Designing a minibinder against a Klebsiella glycosyltransferase

A phenylalanine on one of the target's helices stood out at this site, lying among other hydrophobic side chains beside an accessible β-strand. The target was a glycosyltransferase family 2 protein from Klebsiella, possibly a single domain of it, and the binder was a 66-residue miniprotein.

Target sequence: MSVSIIIPVYNVSSYLEEAINSVLEQISKNDEIIIVNDGSTDDSGEKIDCLYSNHPNVIIIHTTNYGLGGARNNGLKHATKEFVYYFDSDDILSPGLIESFYGFVE

Starting binder: QKRRRPYVTLEVNGEEFIIPDKALYKILGLPPPESDEELEKQLPEIRAAVSKKFPGVPYKIEFVED

A model of the two together, with the target as the first chain:
């Protein structure tokens, strides 16, 4: 079982590290995170590259601004895993959420 | 024209997890349709396969917009 977690990012520099790290703490080696920088005008894009460009489970996509729906669709085009989960970049992933999903659908 | 591509949204403990269009037929063990007409006829089989694979899980079938 594997999941692609799509994280749209638009002008969330102060929230993105805590949000993305809460997801990284729960994924397995077969999962992936797709970060979509939707044309941010703050330093969100630079921050994502600095923090996550070398992580083996993270895919970073930079686009012009398409809005939340467009960013999700752009992330979905790159998703390679069996399931997709959309995660908000100003949120914290509830502890154990991904593990619980896998236990429920196995 | 682009052919309609179904995806399935599963509701698990208040969260939505998606089976994307490109994984759907492999996960369900069904042949992909060759036309929108074939897809329409296949929808009952998709519903049955989802219910069999994920018993008791609420779901909906939607189509990718391009």
């Amino acid at each position: 079982m594997s999941v692609s977690i799509i994280i749209p990012v638009y002008n969330v520099s102060s929230y993105l590290e805590e949000a993305i790290n809460s997801v990284l703490e729960q994924i397995s080696k077969n999962d992936e995170i797709i970060i979509v920088n939707d044309g941010s005008t703050d330093d969100s894009g630079e921050k994502i590259d600095c923090l996550y460009s070398n992580h083996p489970n993270v895919i970073i996509i930079h686009t012009t601004n398409y809005g939340l729906g467009g960013a999700r669709n752009n992330g979905l085009k790159h998703a390679t895993k069996e399931f997709v989960y959309y995660f908000d970049s100003d949120d914290i992933l509830s502890p154990g959420l991904i593990e619980s999903f896998y236990g429920f659908v196995e | 024209q682009k052919r309609r591509r179904p995806y399935v949204t599963l509701e698990v403990n208040g969260e939505e997890f998606i089976i994307p269009d490109k994984a759907l037929y492999k996960i369900l063990g069904l042949p992909p349709p060759e036309s929108d007409e074939e897809l329409e006829k296949q929808l009952p089989e998709i519903r049955a396969a989802v219910s069999k694979k994920f018993p008791g899980v609420p779901y909906k079938i939607e189509f990718v917009e391009d």

The structures and binding effects described here, however plausible, were computed and never measured.

In the starting model, the binder's second strand ran alongside the target's Phe83 to Tyr86, with backbone hydrogen bonds joining binder Ile18 to target Val84. Other binder side chains reached the target helix bearing Phe101, the phenylalanine noted above. Each variant was made from, and compared with, the best design so far, called the reference.

1. Binder asparagine 13 was changed to tryptophan and glutamate 15 to arginine. Asn13 had hydrogen-bonded to target Ser100, while Glu15 had hydrogen-bonded to Tyr85 and touched Leu97. With these swapped in, the binder was predicted to bind much like the reference, which stayed. Trp13 lay against the target's Leu97, Ser100, Phe101 and Phe104, and Arg15 kept the glutamate's contacts and added a hydrogen bond to Ser94. Binder Val12 lost Phe101, however, which may have offset the gains.

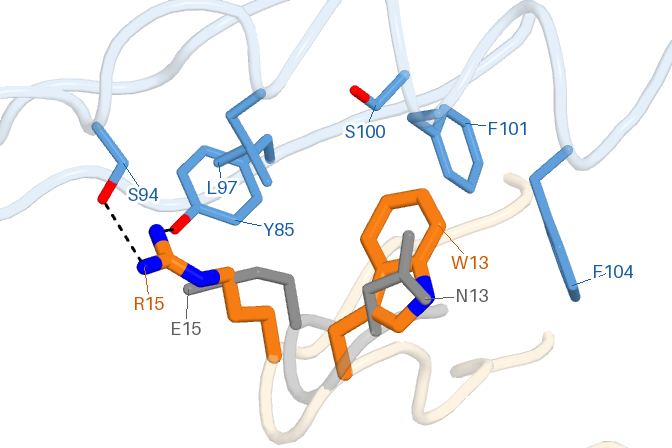
Asparagine 13 to tryptophan and glutamate 15 to arginine near Tyr85, Ser100 and Phe101, with old side chains gray, new ones orange and target residues blue. Each close-up shows one of several predicted models, with close polar atoms joined by dashes; some don't hold up in repeat predictions, and the text doesn't count them.

2. Binder glutamate 16 became aspartate and phenylalanine 17 became glutamine. Glu16 had only grazed target Val84 and Tyr85, whereas Phe17 had nestled among Tyr85, Leu97, Ile98 and Phe101. The modeling suggested that these mutations greatly loosened binding. No reliable placement of the binder emerged. A polar amide probably suited that hydrophobic pocket poorly, although the mutations were not tested separately.

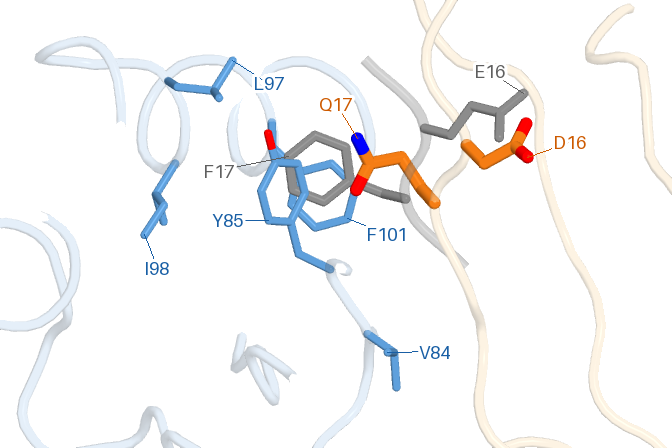
Phenylalanine 17 to glutamine and glutamate 16 to aspartate, with target Val84, Tyr85 and Phe101.

3. Binder phenylalanine 17, in the pocket, became glutamate, and phenylalanine 54, a loop residue resting against target Phe83 and Val105, became tyrosine. This variant's predicted binding fell far below that of the reference. Again the binder could not be placed with confidence. Burying a carboxylate among nonpolar groups is costly and was the likely problem, though the tyrosine's hydroxyl may have contributed.

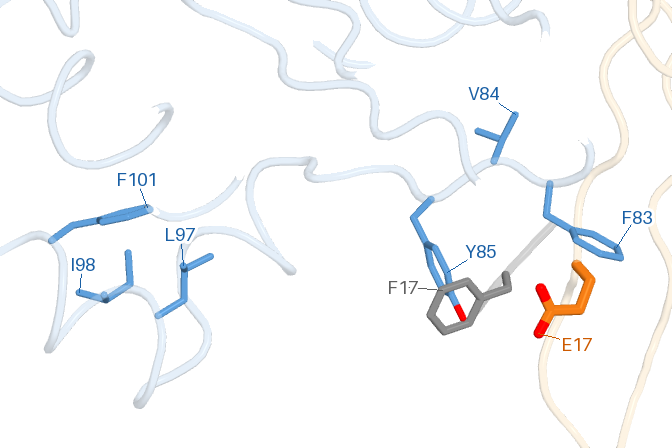
Phenylalanine 17 to glutamate, with target Tyr85, Leu97, Ile98 and Phe101.

4. Binder valine 12 became methionine, glutamate 16 leucine and proline 20 histidine. Val12 had touched target Phe101 and Phe104, Glu16 had brushed Val84 and Tyr85, and Pro20 had touched Val84. Were these adopted, the model indicated, the target would be held more weakly. Met12 and Leu16 reproduced the old contacts, while His20 added target Ala79 and a backbone hydrogen bond to Glu82. Binder Lys22 lost its hydrogen bond to Ala79, and Ile27 left Glu82. This mixed picture singled out no cause.

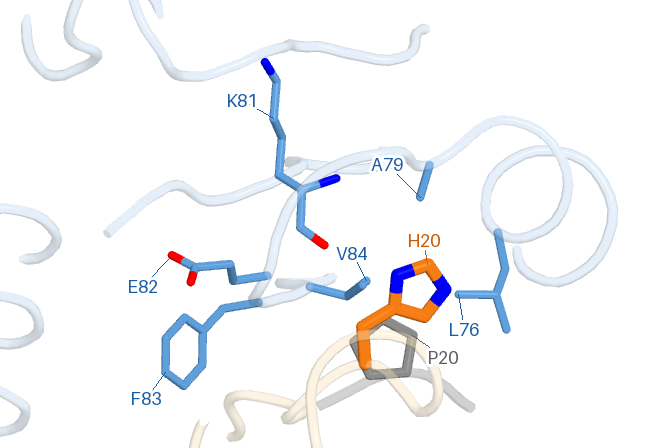
Proline 20 to histidine, with target Ala79, Glu82 and Val84.

5. Binder phenylalanine 17 became valine, isoleucine 19 glycine and phenylalanine 54 tyrosine. The first had occupied the pocket, and the other two had covered target Phe83. With all three swapped in, the binder ended up far weaker in the prediction. Its position on the target was left uncertain. Valine and glycine both removed hydrophobic bulk, and glycine may also have made the pairing strand too flexible.

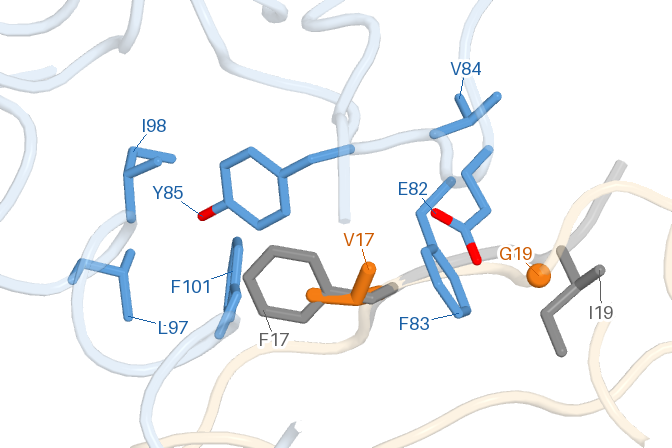
Phenylalanine 17 to valine and isoleucine 19 to glycine, with target Phe83, Tyr85 and Phe101.

6. Binder phenylalanine 17, in the pocket, became leucine, and proline 20, against target Val84, became valine. The modeled complex suggested that the pair loosened binding. Leu17 touched target Phe83 and Phe101 but missed Tyr85, Leu97 and Ile98, and Val20 met Glu82 instead of Val84. Hydrophobicity alone seemed insufficient at position 17, where leucine lacked a ring's reach, although Val20 could have shared the blame.

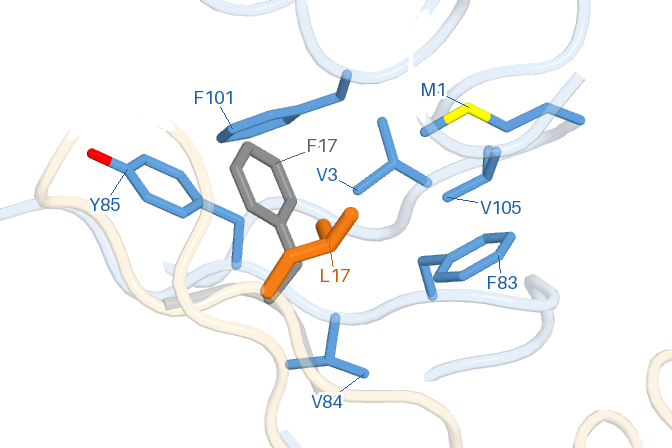
Phenylalanine 17 to leucine, with target Phe83, Tyr85 and Phe101.

7. Binder valine 64, on the third strand and without steady target contact, became leucine. The variant's predicted binding paralleled that of the reference, which was retained. The longer side chain reached target Leu76, but this peripheral contact apparently added too little to matter.

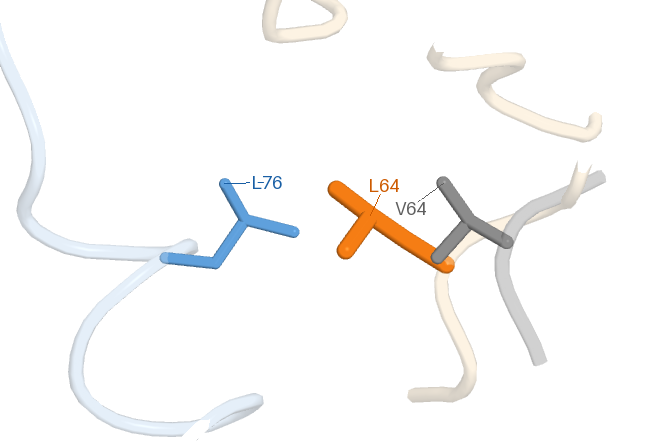
Valine 64 to leucine, with target Leu76.

8. Binder phenylalanine 17, in the pocket, became tryptophan, and isoleucine 27, a first-helix residue touching target Glu82, became methionine. On adopting both, the binder was expected to hold the target more tightly, and this became the reference. Trp17 kept the target's Tyr85, Leu97, Ile98 and Phe101 and extended to Val3, while Met27 lay against Phe83. The larger indole probably filled the pocket more completely, but its share could not be separated from the methionine's.

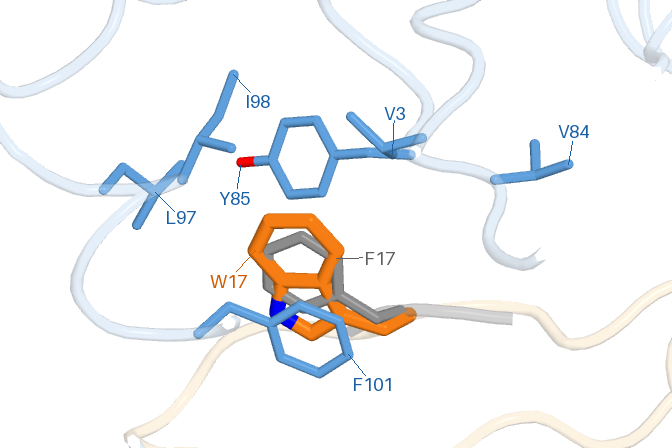
Phenylalanine 17 to tryptophan, with target Val3, Tyr85, Leu97, Ile98 and Phe101.

9. Binder proline 20, in the loop after the pairing strand and against target Val84, became alanine. With alanine swapped in, the binder was predicted to perform about like the reference, so proline stayed. Ala20 gave up Val84 but formed a backbone hydrogen bond with target Glu82, plausibly using the amide hydrogen that proline lacks. Trp17 also lost target Val3, so gains and losses may have canceled.

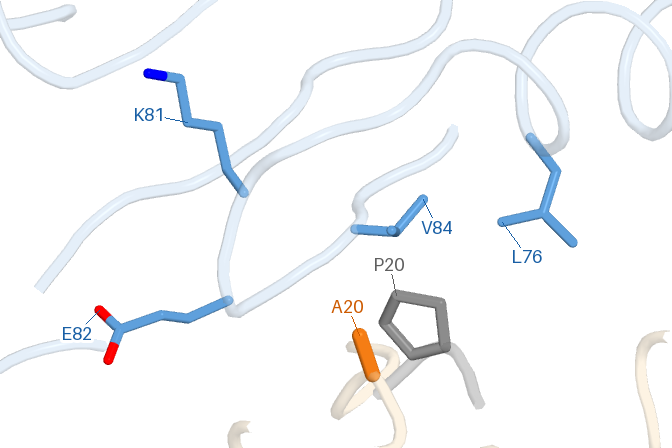
Proline 20 to alanine, with target Glu82 and Val84.

10. Binder tryptophan 17 became alanine, alanine 23 lysine and valine 57 leucine. They had touched the target's pocket, Glu82 and Phe104, respectively. The modeled complex suggested that this set loosened binding severely. Lys23 and Leu57 kept their predecessors' partners, but Ala17 merely brushed target Phe83 and Val84. The emptied pocket was the most likely explanation.

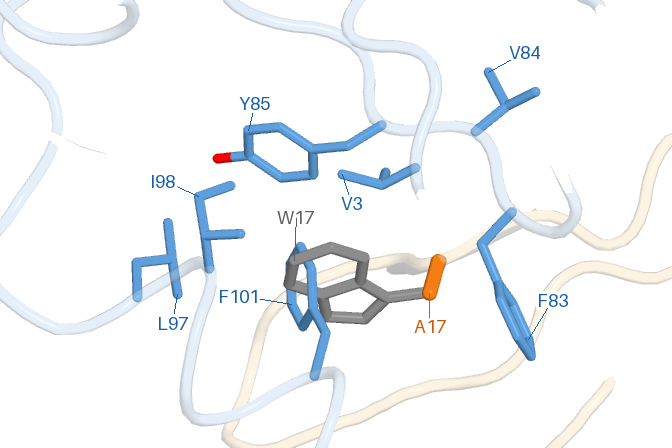
Tryptophan 17 to alanine, with target Val3, Tyr85, Leu97, Ile98 and Phe101.

11. Binder glutamine 42, on the second helix and without steady target contact, became leucine. This variant outperformed the reference in predicted binding and replaced it. Leu42 made no steady contact either. Elsewhere, binder Tyr7 gained target Leu76 and Val64 gained Asn73, while Met27 left Phe83. The effect appeared indirect, perhaps because leucine steadied the binder's fold, but the contacts did not establish this.

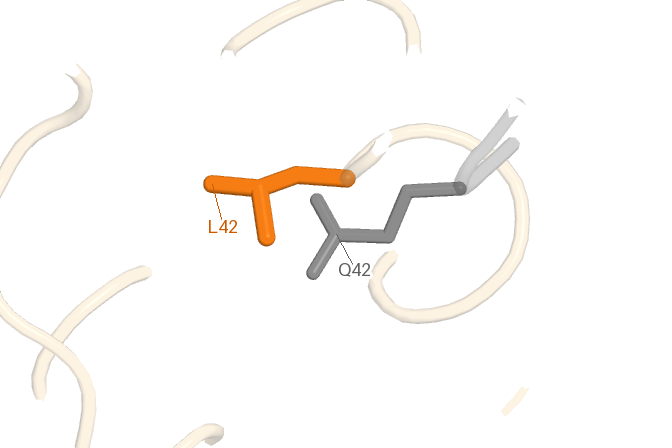
Glutamine 42 to leucine, with no target residue close enough to be drawn.

12. Binder asparagine 13 became arginine, lysine 22 serine and valine 64 leucine. In the current reference, only Val64 among them made steady contact, with target Asn73. Were these adopted, the predicted hold on the target would be about equal, so the reference stood. Arg13 hydrogen-bonded to target Ser100, Ser22 stayed clear, and Leu64 spanned Asn73, Leu76 and Lys77. Meanwhile Val12 lost target Phe101 and Trp17 lost Ile98, so gains at the rim may have been paid for at the center.

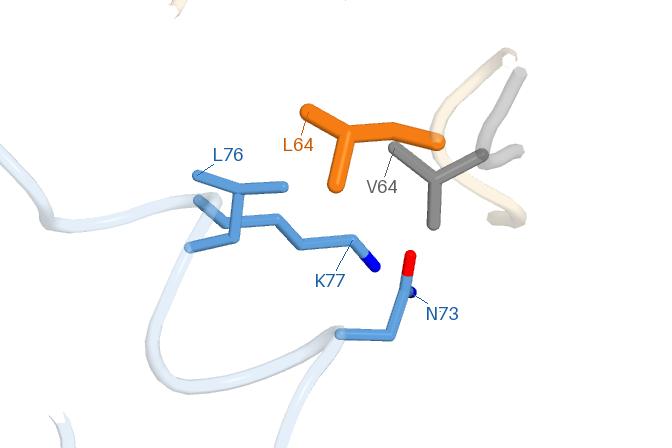
Valine 64 to leucine, with target Asn73, Leu76 and Lys77.

13. Binder tryptophan 17 became valine, isoleucine 18 methionine and lysine 22 tryptophan. Trp17 had filled the pocket, Ile18 had touched target Val84 and Tyr86, and Lys22 had lacked a steady partner. With these swapped in, the binder came out much weaker in the model. Met18 preserved the strand pairing and side-chain contacts, and Trp22 reached target Ala79, Thr80 and Lys81. Val17, however, touched only Phe83 and Phe101. A ring added at the edge apparently could not replace one removed from the pocket.

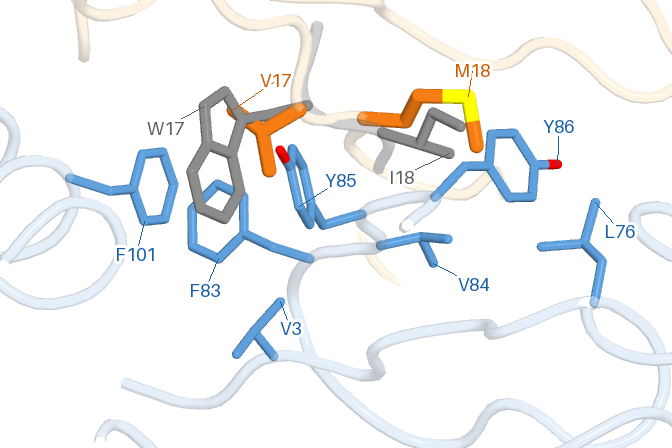
Tryptophan 17 to valine and isoleucine 18 to methionine, with target Phe83, Val84, Tyr86 and Phe101.

14. Binder lysine 22, without steady contact, became glutamate, and phenylalanine 54, against target Phe83 and Val105, became lysine. The modeled complex suggested that these mutations sharply loosened binding. Glu22 found no partner. Lys54 still touched Val105 and hydrogen-bonded to its backbone, but lost Phe83. Replacing an aromatic ring with a charged chain on this hydrophobic patch probably did the damage, though the charge reversal at position 22 could not be excluded.

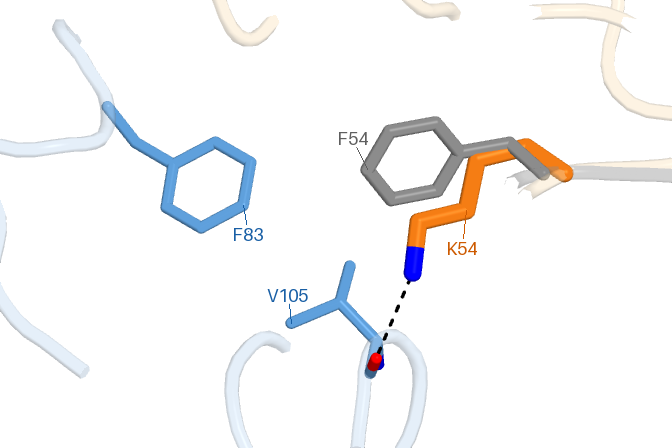
Phenylalanine 54 to lysine, with target Phe83 and Val105.

15. Binder tyrosine 7 became arginine, glutamate 16 phenylalanine and isoleucine 18 alanine. Tyr7 had rested against target Leu76, Glu16 had grazed Val84 and Tyr85, and Ile18 had covered Val84 and Tyr86. The variant underperformed the reference in predicted binding. Arg7 and Phe16 made only glancing contacts, and Ala18 kept the backbone pairing but lost the side-chain packing. Backbone hydrogen bonds apparently needed the support of hydrophobic cover on this face of the strand.

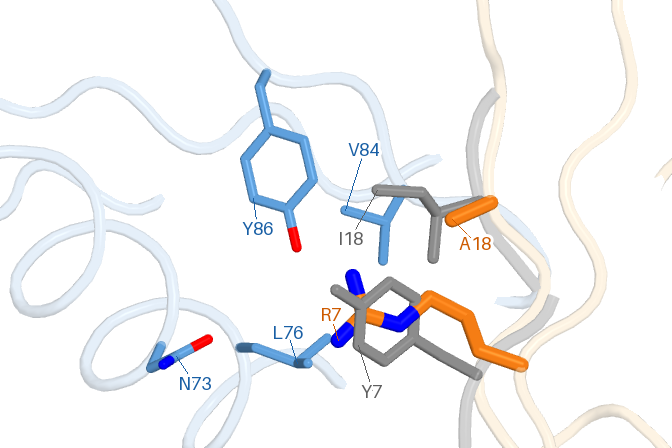
Isoleucine 18 to alanine and tyrosine 7 to arginine, with target Leu76, Val84 and Tyr86.

16. Binder threonine 9 became valine, aspartate 36 asparagine and valine 64 leucine. The first two had no steady target contact, and Val64 had touched Asn73. With all three adopted, the target was predicted to be held more tightly, and the variant became the reference. Val9 and Asn36 remained off the interface, while Leu64 covered target Asn73, Leu76 and Lys77. Since Leu64 had brought no clear gain in variants 7 and 12, the benefit may have depended on the other mutations, perhaps acting through the binder's fold.

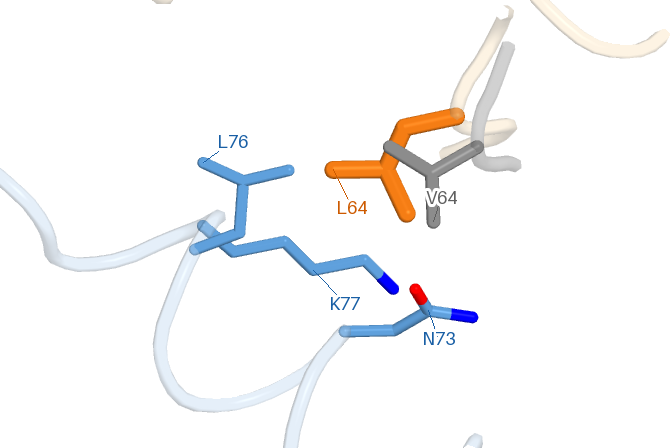
Valine 64 to leucine, with target Asn73, Leu76 and Lys77.

Variant 16 was the best design overall, with a confidently modeled interface and predicted binding far better than that of the start. It carried threonine 9 to valine, phenylalanine 17 to tryptophan, isoleucine 27 to methionine, aspartate 36 to asparagine, glutamine 42 to leucine and valine 64 to leucine.

Final binder: QKRRRPYVVLEVNGEEWIIPDKALYKMLGLPPPESNEELEKLLPEIRAAVSKKFPGVPYKIEFLED

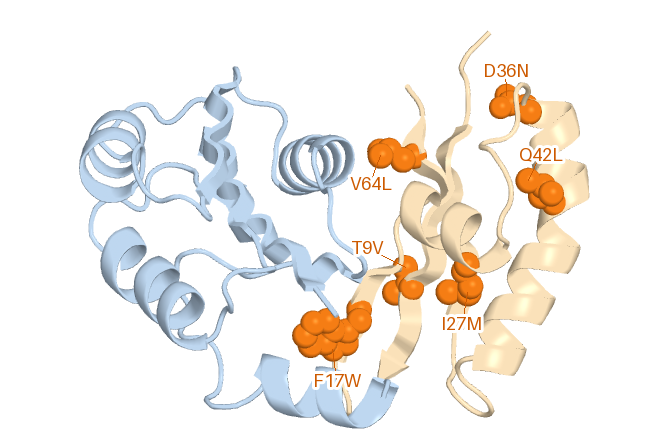
The final complex, with the target pale blue, the binder pale orange and side chains that differ from the start as orange spheres.

Above all, the predictions favored a large aromatic side chain at binder position 17, with tryptophan reaching the target's Val3, Tyr85, Leu97, Ile98 and Phe101. They also favored keeping Ile18 paired with target Val84 and covering Tyr86, Ile19 and Phe54 against Phe83, and Tyr7 against Leu76. Binder Val12 and Val57 supplied further hydrophobic cover at Phe104, and Leu64 fitted beside Leu76 without clearly helping by itself.

Extra contacts from binder positions 13, 15 and 22 brought no evident benefit, whereas leucine at position 42 helped without touching the target. The predictions argued against aliphatic, polar or charged residues at position 17, a charge at 54, and trimming the side chains at 18 or 19, although each of those warnings came from variants with several mutations.